# Tuning an antibody against a predicted acyl carrier protein

The starting design was an antibody Fv, a pair of heavy and light variable domains, set against loops and neighboring helical residues of a predicted acyl carrier protein from Actinomycetes. All structures and outcomes described here came from computation, not from measurements at the bench.

Target sequence: MKHTLAVKRFVLEEFLPDVAPEELASDYDLVAGGVIDSLGLLKTMAWLEDRFELRADRIEPDPEIFRSVDAISRFIEQCEQAERAEPREQAEQGEQNEWSERREQAGRSGRNSG

Starting design: VH: QVQLVQSGAEVKKPGSSVKVSCKASGYTLKGLGIHWVRQAPGQGLEWMGWIILGNGNAQYNEKFKGRVTITADKSTSTAYMELSSLRSEDTAVYYCARGIGVLEYWGQGTTVTVSS VL: DIQMTQSPSSLSASVGDRVTITCKASQNIKSGLAWYQQKPGKAPKSLISSASTLQSGVPSRFSGSGSGTDFTLTISSLQPEDFATYFCQQHKQLPLTFGQGTKVEIK

This is the structural model for those sequences.
């Protein structure tokens, strides 16, 4: 996946100092496996918003997003693809389409990051 | 190449404590998540807990919480496991191991015998 | 805690035999399973991680498969150096837990 190295580097630097990249499997469950706690999830969300210019209104409340490097990487890619597709769909379909609903849902979940 | 070298065998009386050391060495010391796993004679493997050497965070198997303390000295690349209030059923080989999830590198083991 | 149950607890086999060992988790662990080999008086040696990923230096006659709750270690053609005890271990969540072991003996 496109963002795997950047996400893995963040996880290692923030939560697993002195661990080499090859020692962390990209599908390792970071939450159940004891690497990331609730504060760590908040730090990860803040980093995603800053590094990838993601808006809180585009972050859905699915705990599976943050369970692995791979899951986080897929989420970033999905957000980027949705942004590229939305301008064309919105120009064809008007402003009341599903994009407005997704923005509203993401906005509500963003209140939890603070 | 990473090597984990543990302290020597111990014979202990019930009620006492034991502290086993695990020194990591090699030209690459990155990734020092150190686990402690024990194996009683003729039995399987039992995870006791781990420590992330870089930040000192330790987590324990609830079975041992209150009797086990895992610590680290980053300057010497050494992890320690101390088990208190020893009982005869604590007689086992104690291993340190390194990894995240899968335990890729193992120490040679330290035999702890608890007998009156 | 996730219980890991291995089958069989022991088996007898000859050099050249195909050996299959199974491991069952008490709940879904996706692919979070490792296999280890242990010889008497020695520390365990990792063979497989993430259910099917062969560790560096492990001969290709070893393979792992499965996901969810049911997992298998296969030795396609048993060699003299493979007589050992084999353990599965889940790495989906803490505490890490191991199967009770499968002893592979000379027939």
């Amino acid at each position: 996946m496109k963002h795997t190295l950047a996400v893995k580097r963040f996880v290692l630097e923030e939560f697993l100092p002195d661990v080499a990249p090859e020692e962390l499997a990209s599908d390792y469950d970071l939450v159940a496996g004891g690497v990331i706690d609730s504060l760590g999830l908040l730090k990860t969300m803040a980093w995603l918003e800053d590094r990838f210019e993601l808006r809180a209104d585009r972050i859905e409340p699915d705990p599976e997003i943050f369970r692995s490097v791979d899951a986080i990487s897929r989420f970033i890619e999905q957000c980027e693809q949705a942004e590229r597709a939305e301008p064309r769909e919105q120009a064809e379909q008007g402003e009341q389409n599903e994009w407005s609903e997704r923005r509203e849902q993401a906005g509500r979940s963003g209140r939890n990051s603070g | 190449q990473v090597q984990l070298v543990q302290s020597g065998a111990e014979v202990k009386k019930p009620g006492s404590s034991v502290k086993v050391s695990c020194k990591a060495s090699g030209y690459t010391l990155k990734g020092l998540g150190i686990h402690w796993v024990r194996q009683a004679p003729g039995q399987g493997l039992e995870w006791m807990g781990w420590i992330i050497l870089g930040n000192g965070n330790a987590q324990y198997n609830e079975k041992f919480k209150g009797r086990v303390t895992i610590t680290a000295d980053k300057s010497t690349s050494t992890a320690y496991m101390e088990l208190s209030s020893l009982r005869s059923e604590d007689t086992a080989v104690y291993y340190c191991a390194r990894g995240i999830g899968v335990l890729e590198y193992w120490g040679q083991g330290t035999t702890v015998t608890v007998s009156s | 805690d996730i219980q890991m149950t291995q089958s069989p607890s022991s088996l007898s086999a000859s050099v050249g035999d195909r050996v299959t060992i199974t491991c069952k988790a008490s709940q879904n662990i996706k692919s979070g399973l490792a296999w280890y080999q242990q010889k008497p008086g020695k520390a365990p040696k990792s063979l497989i991680s993430s259910a099917s990923t062969l560790q560096s230096g492990v001969p290709s006659r070893f393979s792992g498969s499965g996901s969810g709750t049911d997992f298998t270690l296969t030795i396609s053609s048993l060699q003299p150096e493979d007589f050992a005890t084999y353990f599965c271990q889940q790495h989906k969540q803490l505490p890490l837990t191991f199967g009770q072991g499968t002893k592979v003996e000379i027939k």

Residues are numbered sequentially along each chain, not by an antibody scheme. Across the binding loops, or CDRs, heavy-chain K30 rested on target A20, I52 on target L16, and I100 on target V19 and Y28. Heavy-chain G31 and Q59 hydrogen-bonded to the target backbone at D18 and G34, respectively, and heavy-chain R98 formed a salt bridge with target E23. Light-chain K92 paired with target D29, while light-chain Q93 and L94 covered target A32 and G33.

## Trial 1: light-chain S50A

Light-chain S50, in CDR-L2, only grazed target D27. Swapping it for alanine weakened predicted binding, and the start remained the running best. The variant could not be placed reliably on the target; perhaps a purely nonpolar side chain sat poorly beside the acid.

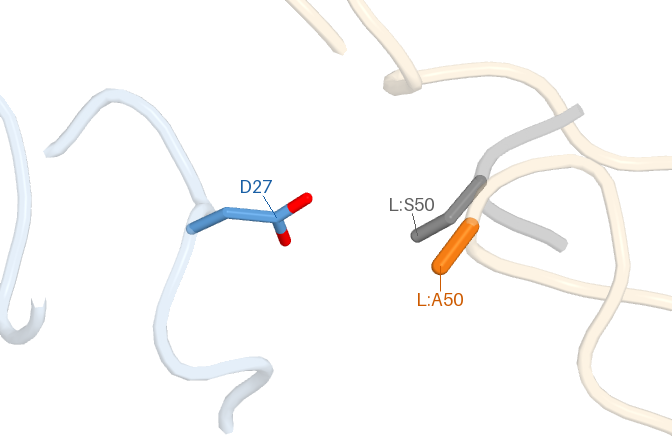
Light-chain S50A near target D27, with the old side chain in gray, the new one in orange and the target residue in blue. Here and below, any dashes link polar atoms that lie close in one sampled model; the text goes by what most predictions agree on, which may be fewer bonds.

## Trial 2: heavy-chain L53T

Threonine replaced heavy-chain L53, a CDR-H2 residue with no consistent target contact. The swap came out ahead in the prediction and was carried forward. T53 made no lasting contact either, although light-chain K92 now packed against target D29. The local contacts do not explain the gain.

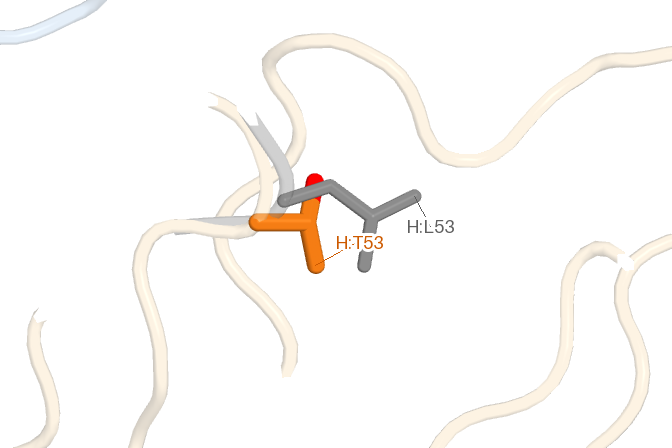
Heavy-chain L53T, with no target residue near enough to draw.

## Trial 3: light-chain K92F

Light-chain K92, in CDR-L3, lay against target D29 and formed a salt bridge with it, close to the likewise positive target R67. With phenylalanine there, predicted binding was far weaker, so lysine stayed. No dependable binding geometry emerged, plausibly because an uncharged ring could not replace the charge pair.

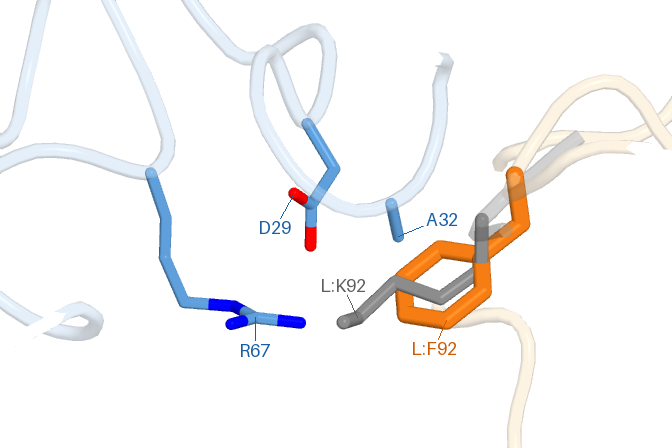
Light-chain K92F with target D29, A32 and R67.

## Trial 4: light-chain K92R

The same lysine, the partner of target D29, was next swapped for arginine. Predicted binding was essentially unchanged, and the running best kept K92. Arginine preserved both the packing and the salt bridge, suggesting that a long, positive side chain mattered more than the shape of its tip.

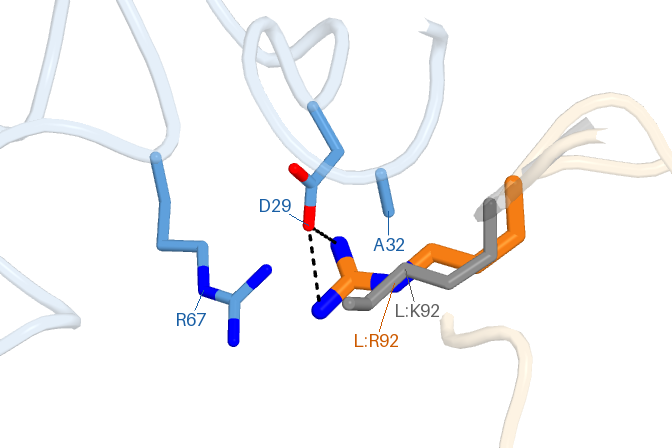
Light-chain K92R beside target D29, A32 and R67.

## Trial 5: light-chain H91T

Light-chain H91, which brushed target Y28 from CDR-L3, became threonine. This was computed to be favorable and joined heavy-chain L53T in the running best. T91 touched Y28 just as lightly, but heavy-chain I100 gained packing against target L16. The smaller residue may have let neighboring loops settle more comfortably.

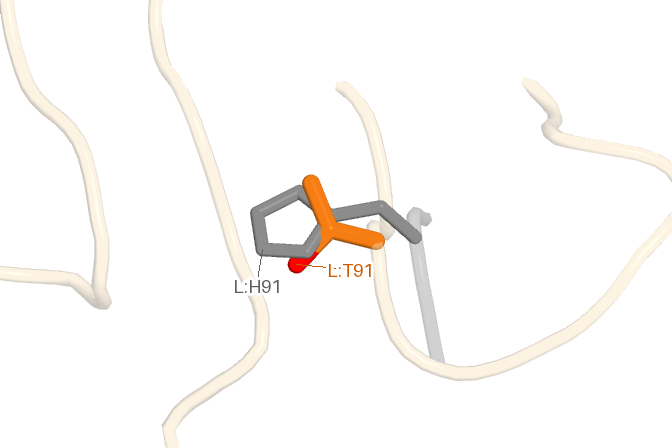
Light-chain H91T, with no target residue within drawing range.

## Trial 6: heavy-chain G31F

In the running best, heavy-chain G31 of CDR-H1 skimmed target P17, D18 and V19. A swap to phenylalanine came out far behind in the prediction and was dropped.

F31 packed against P17 and D18 and made a backbone hydrogen bond to D18, but the antibody shifted on the target. Heavy-chain Q59 and R98 found new backbone partners, while light-chain K92 lost its salt bridge and light-chain Q93 its packing on target A32. Accommodating the ring probably cost more elsewhere than it gained locally.

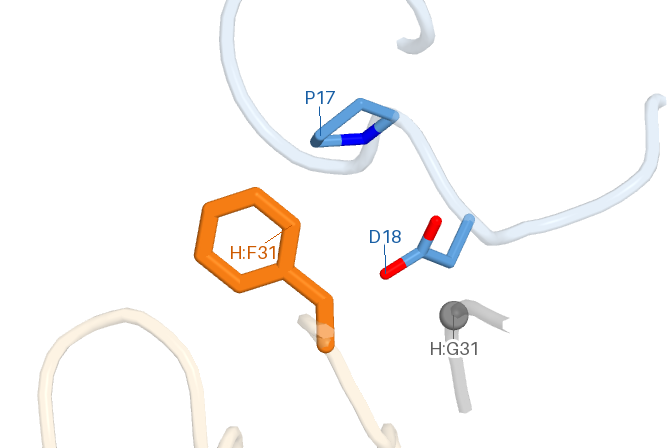
Heavy-chain G31F with target P17 and D18.

## Trial 7: heavy-chain I100H

Histidine took the place of heavy-chain I100, the CDR-H3 residue then nestled against target L16 and Y28. Predicted binding became much weaker, and isoleucine was retained. The variant had no trustworthy placement. A flat, polar ring was likely a poor substitute for a branched hydrocarbon on this hydrophobic patch.

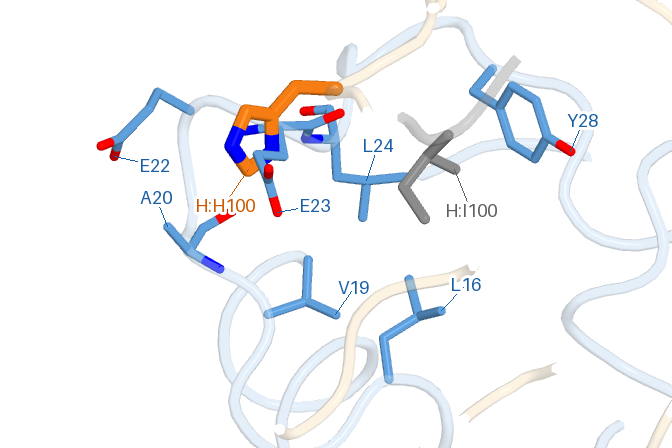
Heavy-chain I100H laid onto the earlier design's pose, among target residues including L16, V19, L24 and Y28.

## Trial 8: light-chain K92H

Light-chain K92, still bridged to target D29, was swapped for histidine. The change was computed to be strongly unfavorable and was set aside. How the variant would sit remained uncertain. Histidine is shorter and mostly uncharged at neutral pH, so this result, together with those for phenylalanine and arginine, pointed to a need for positive charge that reaches D29.

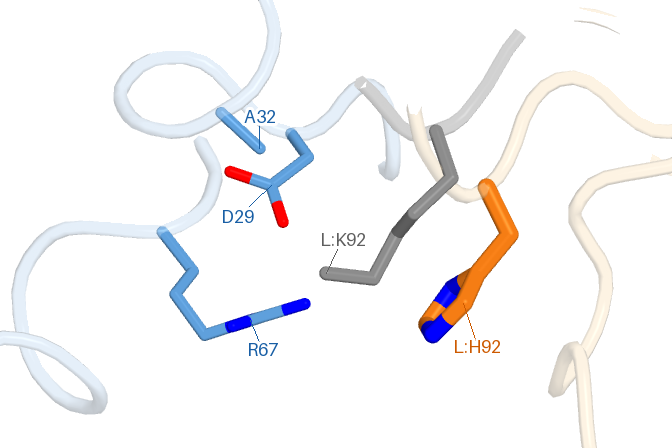
Light-chain K92H alongside target D29, A32 and R67.

## Trial 9: light-chain S50G

Glycine replaced light-chain S50, which lay at the fringe of target A25 and D27. The prediction came out about level, leaving serine in the running best. G50 had no persistent target contact, and heavy-chain I100 lost its packing on target L16. The hydroxyl thus seemed dispensable, and its loss alone could not explain the earlier alanine result.

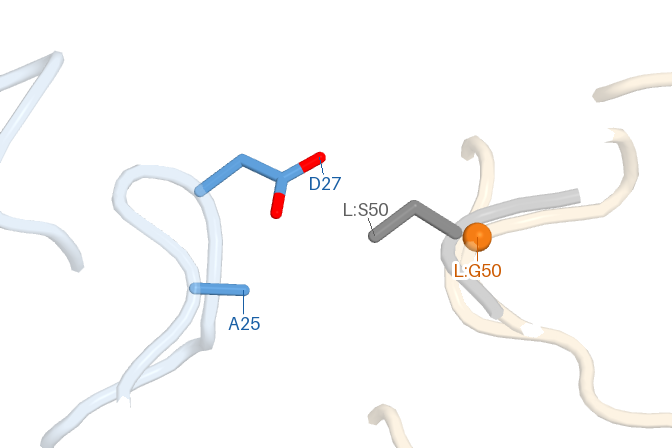
Light-chain S50G near target A25 and D27.

## Trial 10: light-chain L94W

Light-chain L94, in CDR-L3, shared a backbone-to-backbone hydrogen bond with target A32 and leaned on target G33. Tryptophan here made predicted binding far weaker and was not kept. No reliable complex was obtained. Because glycine lets a partner approach closely, the fit over G33 may have been too snug for a large double ring.

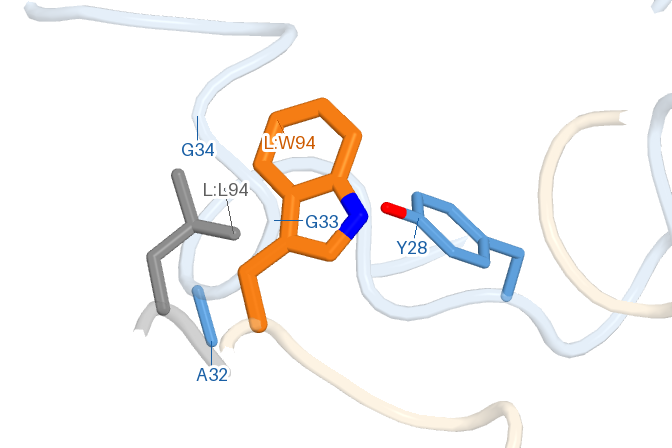
Light-chain L94W with target Y28, A32, G33 and G34.

## Trial 11: light-chain L94S

Serine was then tried in place of the same leucine over target A32 and G33. It fell far behind in the prediction, so L94 remained. The binding arrangement was again unresolved. Serine has the same backbone hydrogen-bonding groups, so the two swaps together suggested that leucine's medium size and nonpolar surface were what counted.

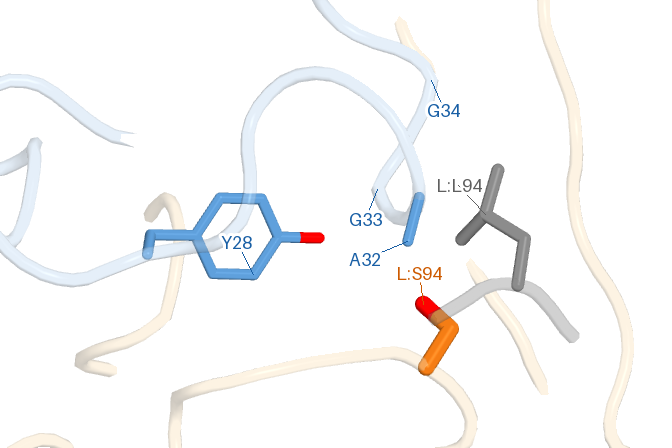
Light-chain L94S beside target Y28, A32, G33 and G34.

## Trial 12: heavy-chain G101L

Heavy-chain G101, in glancing contact with target Y28 from CDR-H3, became leucine. The computed effect was highly unfavorable, and the running best stood. The variant could not be positioned with confidence. There may have been no room for the side chain, or the loop may have needed a backbone shape that glycine adopts most easily.

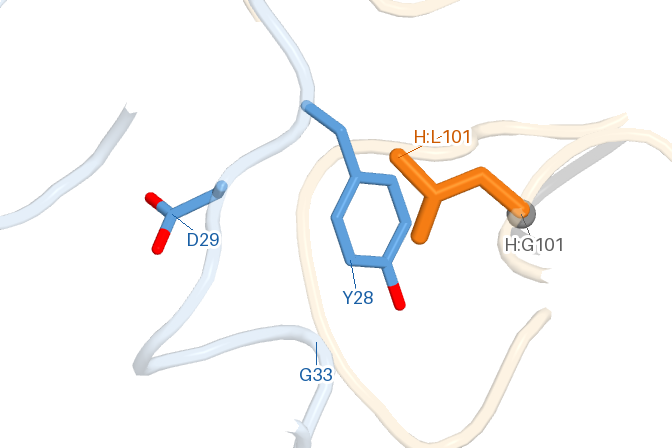
Heavy-chain G101L overlaid on the earlier design's pose, with target Y28, D29 and G33.

## Trial 13: heavy-chain N55W

Tryptophan replaced heavy-chain N55, a CDR-H2 residue lightly touching target F15 and P17. Much weaker predicted binding ruled the swap out. W55 nevertheless packed against F15 and hydrogen-bonded to its backbone, and heavy-chain K74 gained a salt bridge with target D18. Heavy-chain I100 lost its packing on target L16, but that had also happened without penalty in trial 9, so the contacts leave this drop unexplained.

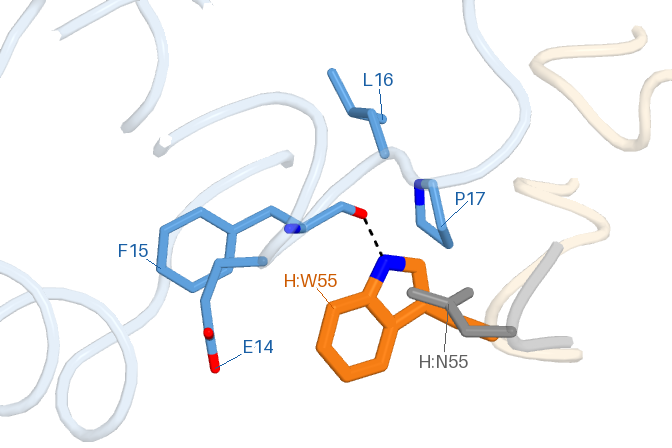
Heavy-chain N55W with target E14, F15, L16 and P17.

## Trial 14: heavy-chain L32G

Heavy-chain L32, in CDR-H1, had no regular contact with the target and was swapped for glycine. Predicted binding was far stronger, making this the running best. G32 just reached target D18 and V19, while heavy-chain I100 no longer packed on target L16. Such light contacts hardly account for so large a gain; removing the leucine may have freed CDR-H1 to follow the target loop more closely.

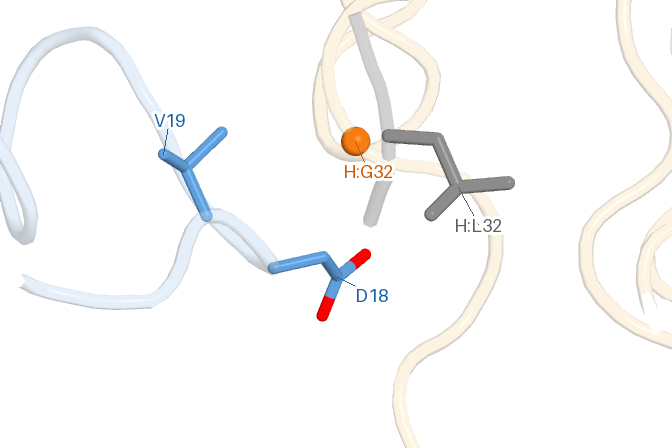
Heavy-chain L32G near target D18 and V19.

## Trial 15: heavy-chain G54R

Arginine was introduced at heavy-chain G54, where CDR-H2 grazed target P17 and D18. The variant came out far behind in the prediction and was discarded. R54 lay against P17 without forming a salt bridge to D18. Heavy-chain W50 and I100 gained packing on target G34 and L16, respectively, but heavy-chain I52 lost its hold on L16. The added bulk probably disturbed the seating of CDR-H2.

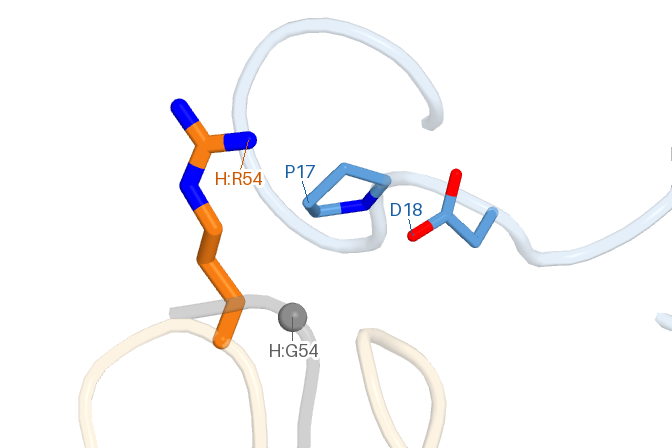
Heavy-chain G54R beside target P17 and D18.

## Trial 16: heavy-chain I52T

Heavy-chain I52, pressed against target L16 from CDR-H2, became threonine. The swap was computed to be unfavorable and was not adopted. T52 still met L16, and heavy-chain I100 gained packing on target L16 and L24. The smaller, more polar threonine likely made a poorer hydrophobic contact even though it still touched.

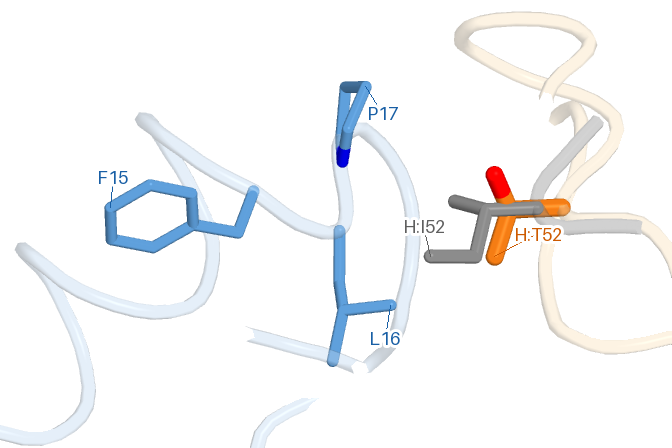
Heavy-chain I52T with target F15, L16 and P17.

## The final design and what the target wants

The overall best design came from trial 14 and carried heavy-chain L32G + L53T with light-chain H91T. Its predicted binding was far stronger than that of the start, and its interface was modelled with confidence.

Final design: VH: QVQLVQSGAEVKKPGSSVKVSCKASGYTLKGGGIHWVRQAPGQGLEWMGWIITGNGNAQYNEKFKGRVTITADKSTSTAYMELSSLRSEDTAVYYCARGIGVLEYWGQGTTVTVSS VL: DIQMTQSPSSLSASVGDRVTITCKASQNIKSGLAWYQQKPGKAPKSLISSASTLQSGVPSRFSGSGSGTDFTLTISSLQPEDFATYFCQQTKQLPLTFGQGTKVEIK

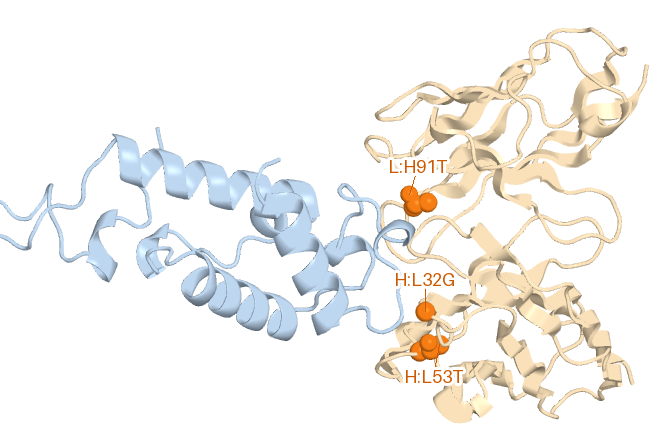
The whole final complex, with the target in pale blue, the binder in pale orange and the side chains that differ from the start as orange spheres.

The predictions favored hydrophobic, aliphatic side chains at heavy-chain I52 against target L16, heavy-chain I100 against target V19 and Y28, and light-chain L94 over target G33. They also favored a long, positive residue, lysine or arginine, at light-chain position 92 opposite target D29. The final model further paired heavy-chain R98 with target E23 and hydrogen-bonded heavy-chain N55 and Q59 to the target backbone at F15 and G34, though R98 and Q59 were never varied.

The predicted gains all came from smaller residues at positions with little or no target contact: glycine at heavy-chain 32, and threonine at heavy-chain 53 and light-chain 91. Shrinking was no general rule, since it brought no benefit at light-chain S50. The predictions argued against removing the charge that faced target D29, making the hydrophobic contacts polar, enlarging light-chain L94, or adding bulk at heavy-chain G31, G54, N55 or G101, even where that bulk created new contacts.